Q: The target is a DUF1904 domain-containing protein from Clostridium.

Target sequence: MPQIKIRGLKESEVCKISKDMVDELQTLLKCPREYFTIELIPTTLIKDGEVVAPYAFVEIGWFDRGQQTQDMVAGIVTKHVLETGHESVDIMFTAFKESSYYENGMHF

Starting binder: GYGLEQYDHLALFFILVNMIRELQRRLADDPAKQAAAERLMARLRAAEQQAEDDEEEKRRALEVLRELEKEFGPEDVREAVERALQPP

A model of the two together, with the target as the first chain:
């Protein structure tokens, strides 16, 4: 159930990379394709009272599979984002707890 | 079986939890089937919590799948698999 939230990209960029990125992630994580969600979060960045240029930022919520796998996921996402022409990307992982994740009123 | 061997231990765990819940929902009026589902859910959770590594957890989860087929029959299990793999 990887939840991928993307900031600082255009909708066209996310649509363009999404299929190949999820293909690689699915091969690595060996989970159903239906478990992947991608959201584009429109963002206005403020620094010291000014609107500033956005930067590529990806938040990945998931059930942890260890540091080595996490590094590989970050590598795949980084590759695809940089291929759109962005010069950098920051990625943050948030690990879900089974007891904190509910589906239809029942946690895992 | 059912194409589930391709998945890793985490995905298999979530698929099986959803399958068992679907079988419980369909067979709410069958106390013996409810008891079997509860035992197999407990066995699945024990595998997730106690397995020494991911490969052992997956192997034990696939054993639970085999027992689900024995208890509920292959048709009901297939339908539960299909439901568990549907988008939310």
């Amino acid at each position: 159930m990887p939840q991928i939230k993307i900031r600082g990209l255009k909708e066209s960029e996310v649509c363009k990379i999404s299929k190949d990125m999820v293909d690689e992630l699915q091969t690595l994580l060996k989970c159903p394709r239906e478990y992947f969600t991608i959201e584009l979060i429109p963002t206005t960045l403020i620094k010291d009272g000014e609107v500033v240029a956005p930067y590529a930022f990806v938040e990945i919520g998931w059930f942890d599979r260890g540091q080595q796998t996490q590094d590989m996921v970050a590598g795949i996402v980084t590759k695809h984002v940089l291929e759109t022409g962005h010069e950098s990307v920051d990625i943050m992982f948030t690990a879900f707890k089974e007891s904190s994740y509910y589906e239809n009123g029942m946690h895992f | 079986g059912y194409g589930l061997e391709q998945y890793d231990h985490l995905a298999l765990f979530f698929i099986l939890v959803n399958m068992i819940r679907e079988l419980q929902r369909r067979l709410a009026d069958d106390p013996a089937k409810q008891a079997a589902a509860e035992r197999l859910m407990a066995r699945l959770r024990a595998a997730e919590q106690q397995a020494e590594d991911d490969e052992e957890e997956k192997r034990r989860a696939l054993e639970v799948l085999r027992e689900l087929e024995k208890e509920f029959g292959p048709e009901d299990v297939r339908e539960a698999v299909e439901r568990a793999l549907q988008p939310p």

A: Every structure and binding effect discussed here is a computational prediction, not a measurement.

Q: Is the N18R variant predicted to bind better, worse or the same as the starting binder?

A: Far better. In helix 1, binder Asn18 hydrogen-bonds to target Glu103 and rests against Phe108. Arginine keeps the Phe108 contact, forms a salt bridge with Glu103 and hydrogen-bonds to target Tyr35. Its length and positive charge probably suit this acidic, aromatic patch. This variant becomes the parent sequence.

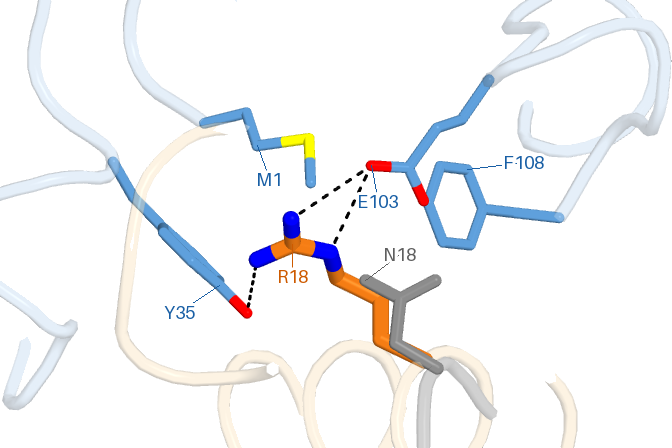
N18R beside target Met1, Tyr35, Glu103 and Phe108, with the old side chain gray, the new one orange and target residues blue. Only one of the repeated predictions is pictured each time, with dashes for its possible hydrogen bonds; the discussion ignores those that don't recur across predictions.

Q: Should I expect R18P with A84S to boost binding?

A: No, expect a decline. Proline loses the salt bridge to target Glu103 and the hydrogen bond to Tyr35, and may strain helix 1. In helix 4, binder Ser84 lacks alanine's backbone hydrogen bond to target Tyr35. Either mutation could be responsible.

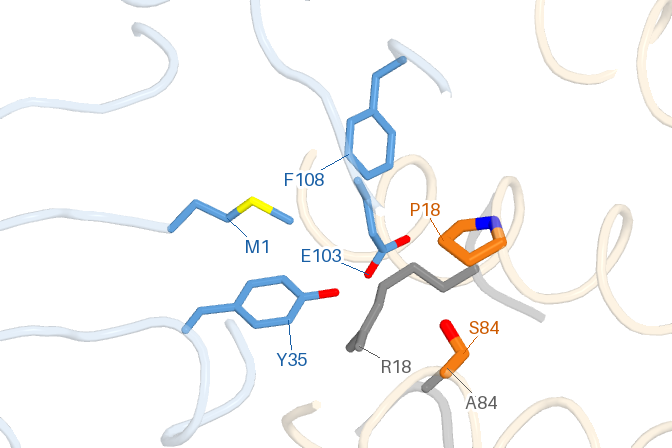
R18P and A84S near target Tyr35, Glu103 and Phe108.

Q: True or false: with A84I, predicted binding falls below that of the parent sequence.

A: True, far below. Binder position 84 loses its backbone hydrogen bond to target Tyr35, and binder Ile15 and Arg18 stop packing against that ring. The bulkier side chain may disturb the fit around it.

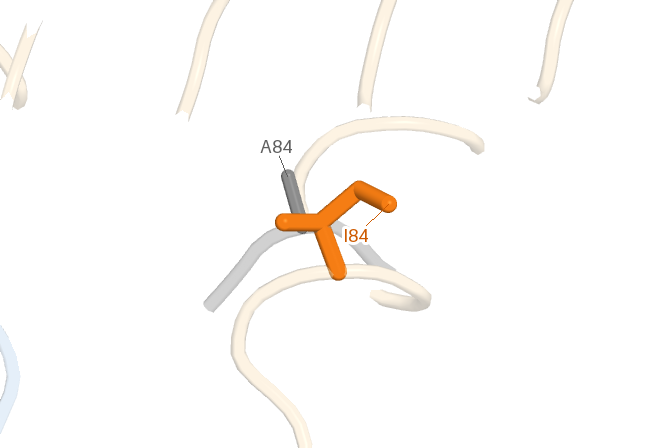
A84I, with no target residue close enough to draw.

Q: How does predicted binding compare for Y7I, L10F and P87D together?

A: It is far worse. Binder Tyr7, in a loop, lies against target Cys31 and Pro32, whereas isoleucine only grazes that region. Binder Phe10 adds target Phe63 and Asp64 to leucine's contact with Arg65, so more contact is no guarantee of improvement. Binder Asp87 still meets target Glu34, possibly with charge repulsion. The effects cannot be separated.

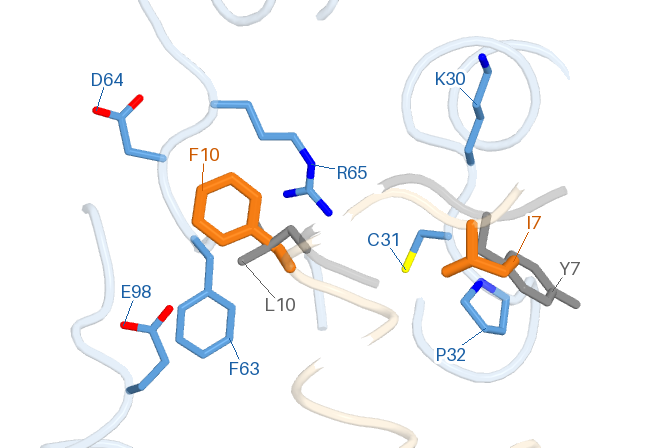
L10F and Y7I near target Cys31, Pro32, Phe63 and Arg65.

Q: Should I expect a gain in binding from A11P with R18A?

A: No, expect it to weaken. Binder Ala18 hardly reaches target Glu103 and gives up arginine's salt bridge and aromatic contacts. Binder Pro11 retains alanine's contact with target Cys31 and adds Arg65, though proline may also distort helix 1.

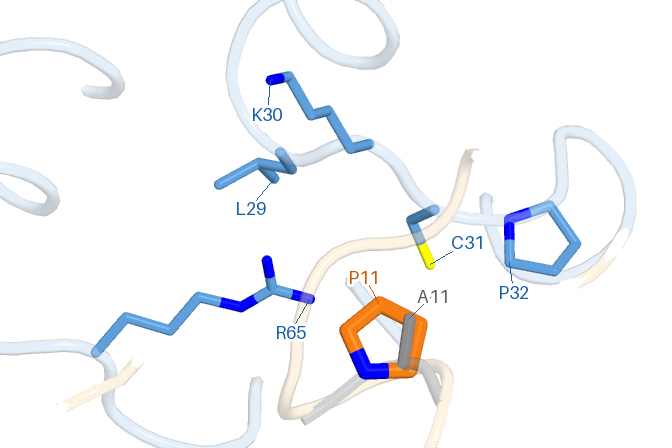
A11P near target Cys31, Pro32 and Arg65.

Q: True or false: L10V with R21H weakens predicted binding.

A: False; it improves, and this becomes the parent sequence. In helix 1, binder Val10 touches target Phe63 as well as Arg65, where leucine meets only Arg65. Binder His21 stays against target Met106 but loses arginine's hydrogen bond to the His107 backbone. A better fit for valine is plausible, though neither mutation is tested alone.

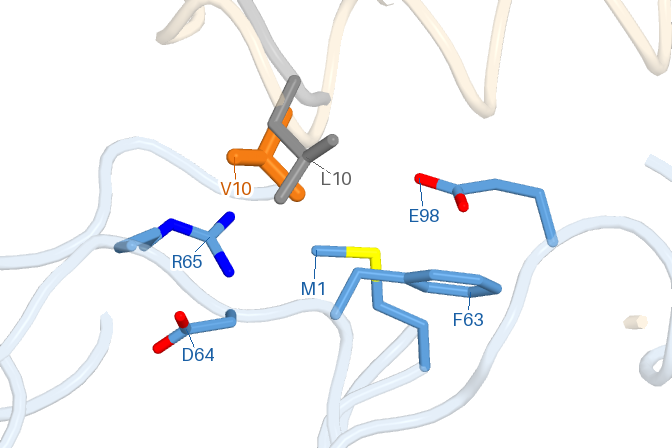
L10V near target Met1, Phe63 and Arg65.

Q: Is V17I better, worse or the same for predicted binding?

A: About the same. Both side chains rest on target Phe108 from helix 1, and the extra carbon finds no new partner. The parent sequence keeps valine.

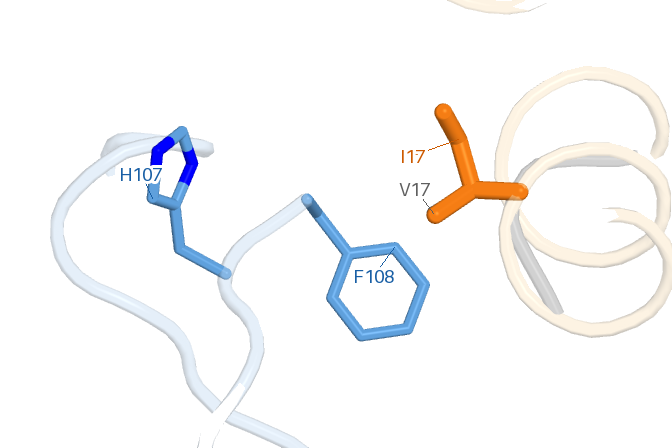
V17I beside target His107 and Phe108.

Q: Should I expect F13R, I15A and V17I together to strengthen binding?

A: Yes, a boost is predicted, and all three enter the parent sequence. Binder Phe13 lies against target Glu98 and Phe108, while arginine forms a salt bridge with Glu98. Binder Ala15 gives up most of isoleucine's contact with target Pro32 and Tyr35, and binder Arg18 loses its hydrogen bond to Tyr35. Binder Ile17 stays on target Phe108. Since V17I alone changes little, the new charge pair is a plausible cause, though I15A may contribute.

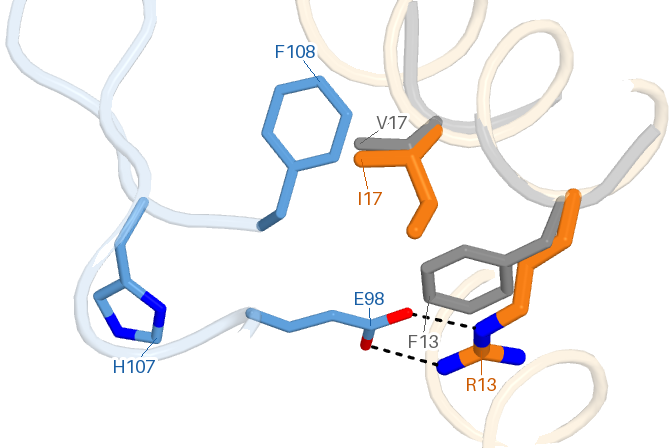
V17I and F13R near target Glu98, His107 and Phe108.

Q: True or false: with D8E, F14I and R18K, the binder is predicted to bind less well.

A: True, much less well. Binder Phe14 nestles among target Met1, Tyr35, Phe63, Tyr101 and Phe108, and isoleucine loses Met1, Tyr35 and Tyr101. Binder Glu8 and Lys18 preserve the salt bridges to target Arg65 and Glu103, respectively, making the missing ring the leading suspect.

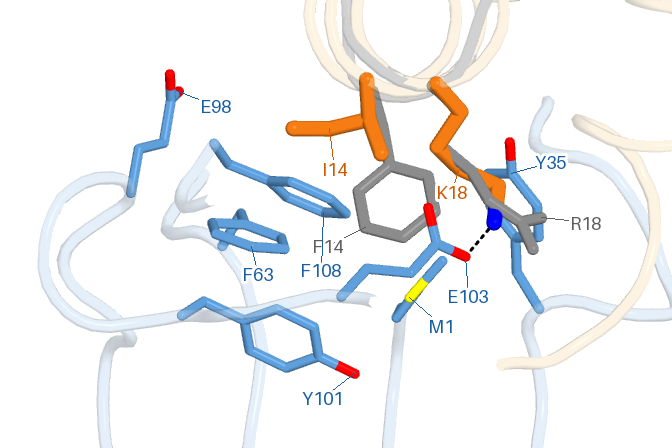
F14I and R18K among target Tyr35, Phe63, Tyr101, Glu103 and Phe108.

Q: Is V10Y predicted to bind better, worse or the same?

A: Worse. Binder Val10 contacts target Met1, Phe63 and Arg65, while tyrosine keeps only Arg65. Binder Phe14 also loses target Tyr101. The tyrosine ring is probably too large for the space valine fills.

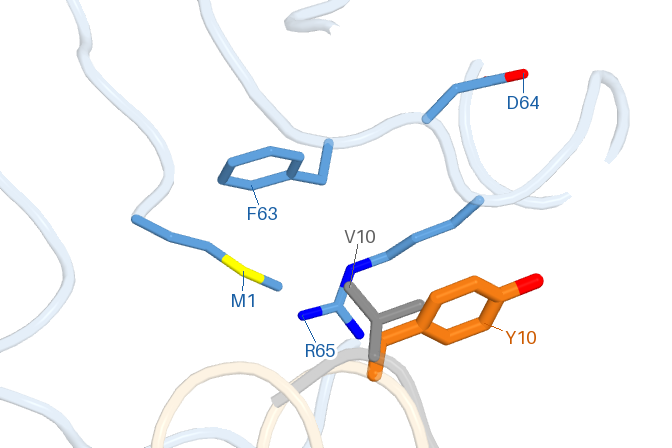
V10Y near target Met1, Phe63 and Arg65.

Q: Should I expect R18Q to boost binding?

A: No, expect a decline. Glutamine hydrogen-bonds to target Tyr35 and Glu103 and still touches Phe108, but cannot form arginine's salt bridge. This single mutation suggests that neutral hydrogen bonds do not replace a positive charge here.

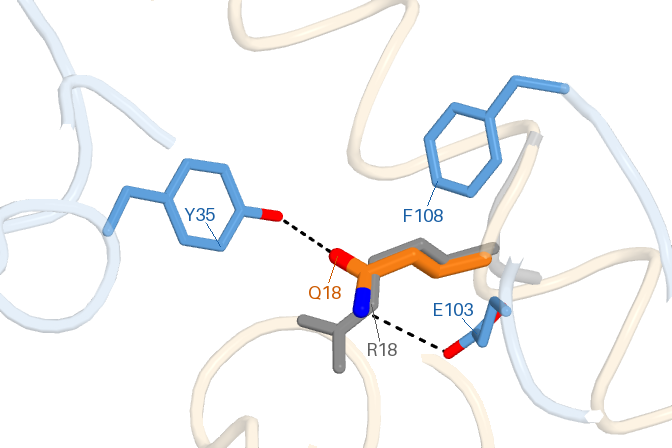
R18Q beside target Tyr35, Glu103 and Phe108.

Q: True or false: V10L, I17V and R45Q together lower predicted binding.

A: True, by a wide margin. From helix 2, binder Arg45 forms a salt bridge with target Glu98 and a hydrogen bond to the Phe108 backbone, while glutamine makes no lasting contact. Binder Leu10 loses target Met1 and Phe63, and binder Val17 keeps Phe108. The losses at positions 10 and 45 may both matter.

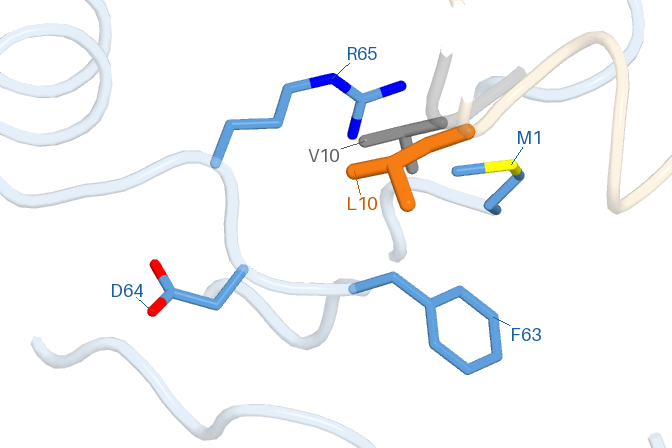
V10L near target Met1, Phe63 and Arg65.

Q: Does R13K with L85G leave predicted binding better, worse or the same?

A: Worse. Binder Lys13 keeps the salt bridge to target Glu98, but binder Gly85 loses leucine's contact with target Pro32, and binder Tyr7 loses Lys30 and Cys31 on the same target loop. Glycine may remove useful packing and loosen helix 4, though its effect is not isolated.

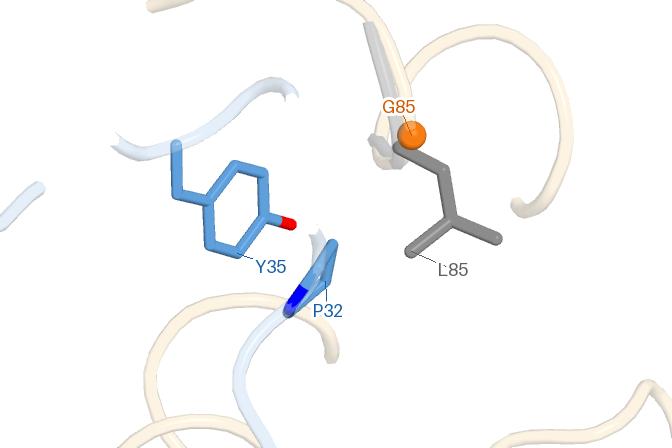
L85G near target Pro32 and Tyr35.

Q: Should I expect tighter binding from Y7G, A15V and R83F?

A: No, expect a steep decline. Glycine strips away binder Tyr7's packing along target Lys30, Cys31 and Pro32, and binder Asp8 loses its backbone hydrogen bond to Lys30. Binder Val15 and Phe83 gain packing against target Tyr35 and Glu103, respectively, but apparently cannot compensate.

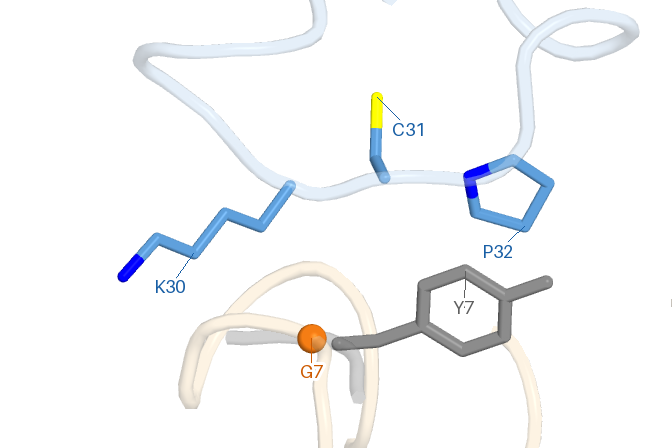
Y7G beside target Lys30, Cys31 and Pro32.

Q: True or false: Y7M with F14H is predicted to bind less well than the parent sequence.

A: True, far less well. Of tyrosine's target partners, binder Met7 keeps only Pro32. Binder His14 gains a hydrogen bond to target Glu98 but loses Met1, Tyr35 and Tyr101. Both mutations remove a large aromatic side chain, and either could explain the drop.

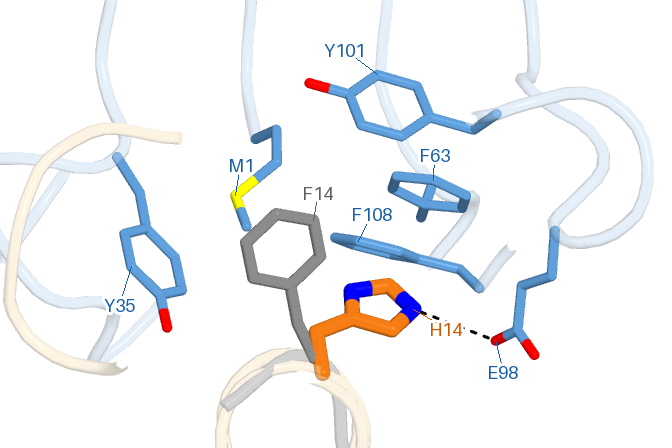
F14H among target Met1, Tyr35, Phe63, Glu98, Tyr101 and Phe108.

Q: Is the variant with Q6E, H21R and R45E predicted to bind better, worse or the same?

A: Worse. Binder Glu45 replaces a salt bridge to target Glu98 with a likely repulsion, and loses the hydrogen bond to the Phe108 backbone. Binder Arg21 keeps target Met106 and His107 but loses Phe108. Binder position 6 only brushes target Lys30 either way. The charge reversal is the simplest explanation, though unproven.

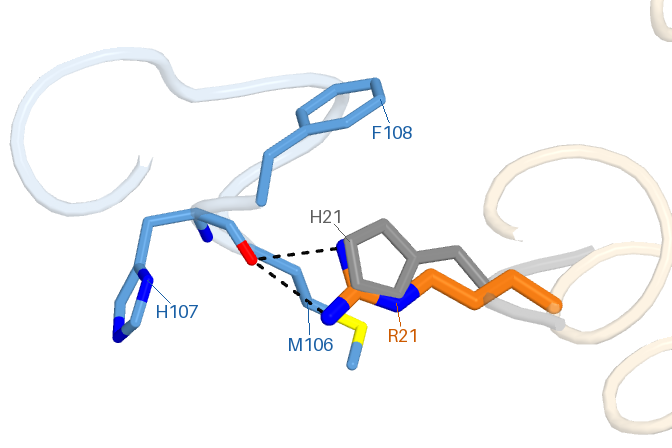
H21R beside target Met106, His107 and Phe108.

Q: Which design comes out best overall?

A: The one carrying L10V, F13R, I15A, V17I, N18R and R21H. It is predicted to bind far better than the starting binder, with a confidently modelled interface.

Final binder: GYGLEQYDHVALRFALIRMIHELQRRLADDPAKQAAAERLMARLRAAEQQAEDDEEEKRRALEVLRELEKEFGPEDVREAVERALQPP

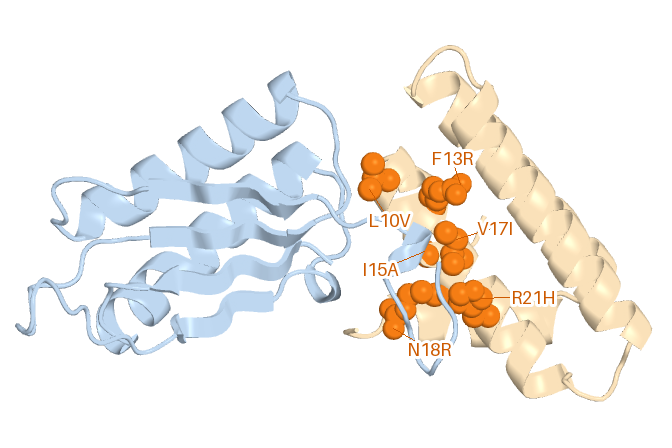
The final complex, with the target pale blue, the binder pale orange and side chains that differ from the start as orange spheres.

Q: What does this target want from a binder?

A: The predictions favor a hydrophobic center flanked by positive charges. At the center, binder Phe14 fills a largely aromatic pocket, compact Val10 meets target Met1 and Phe63, and either valine or isoleucine at binder position 17 covers target Phe108, with binder His21 alongside. Binder Arg18 pairs with target Glu103, the best-supported gain, while binder Arg13 and Arg45 pair with target Glu98. Along the target loop from Leu29 to Pro32, the favored design keeps binder Tyr7, Asp8 and Leu85, with Asp8 also pairing with target Arg65.

Single mutations argue against neutral glutamine at binder position 18, a large ring at 10 and bulk at 84. Less directly, combined mutations argue against removing the aromatic side chains at 7 and 14, losing the positive charge at 45, or placing proline or glycine in the contacting helices.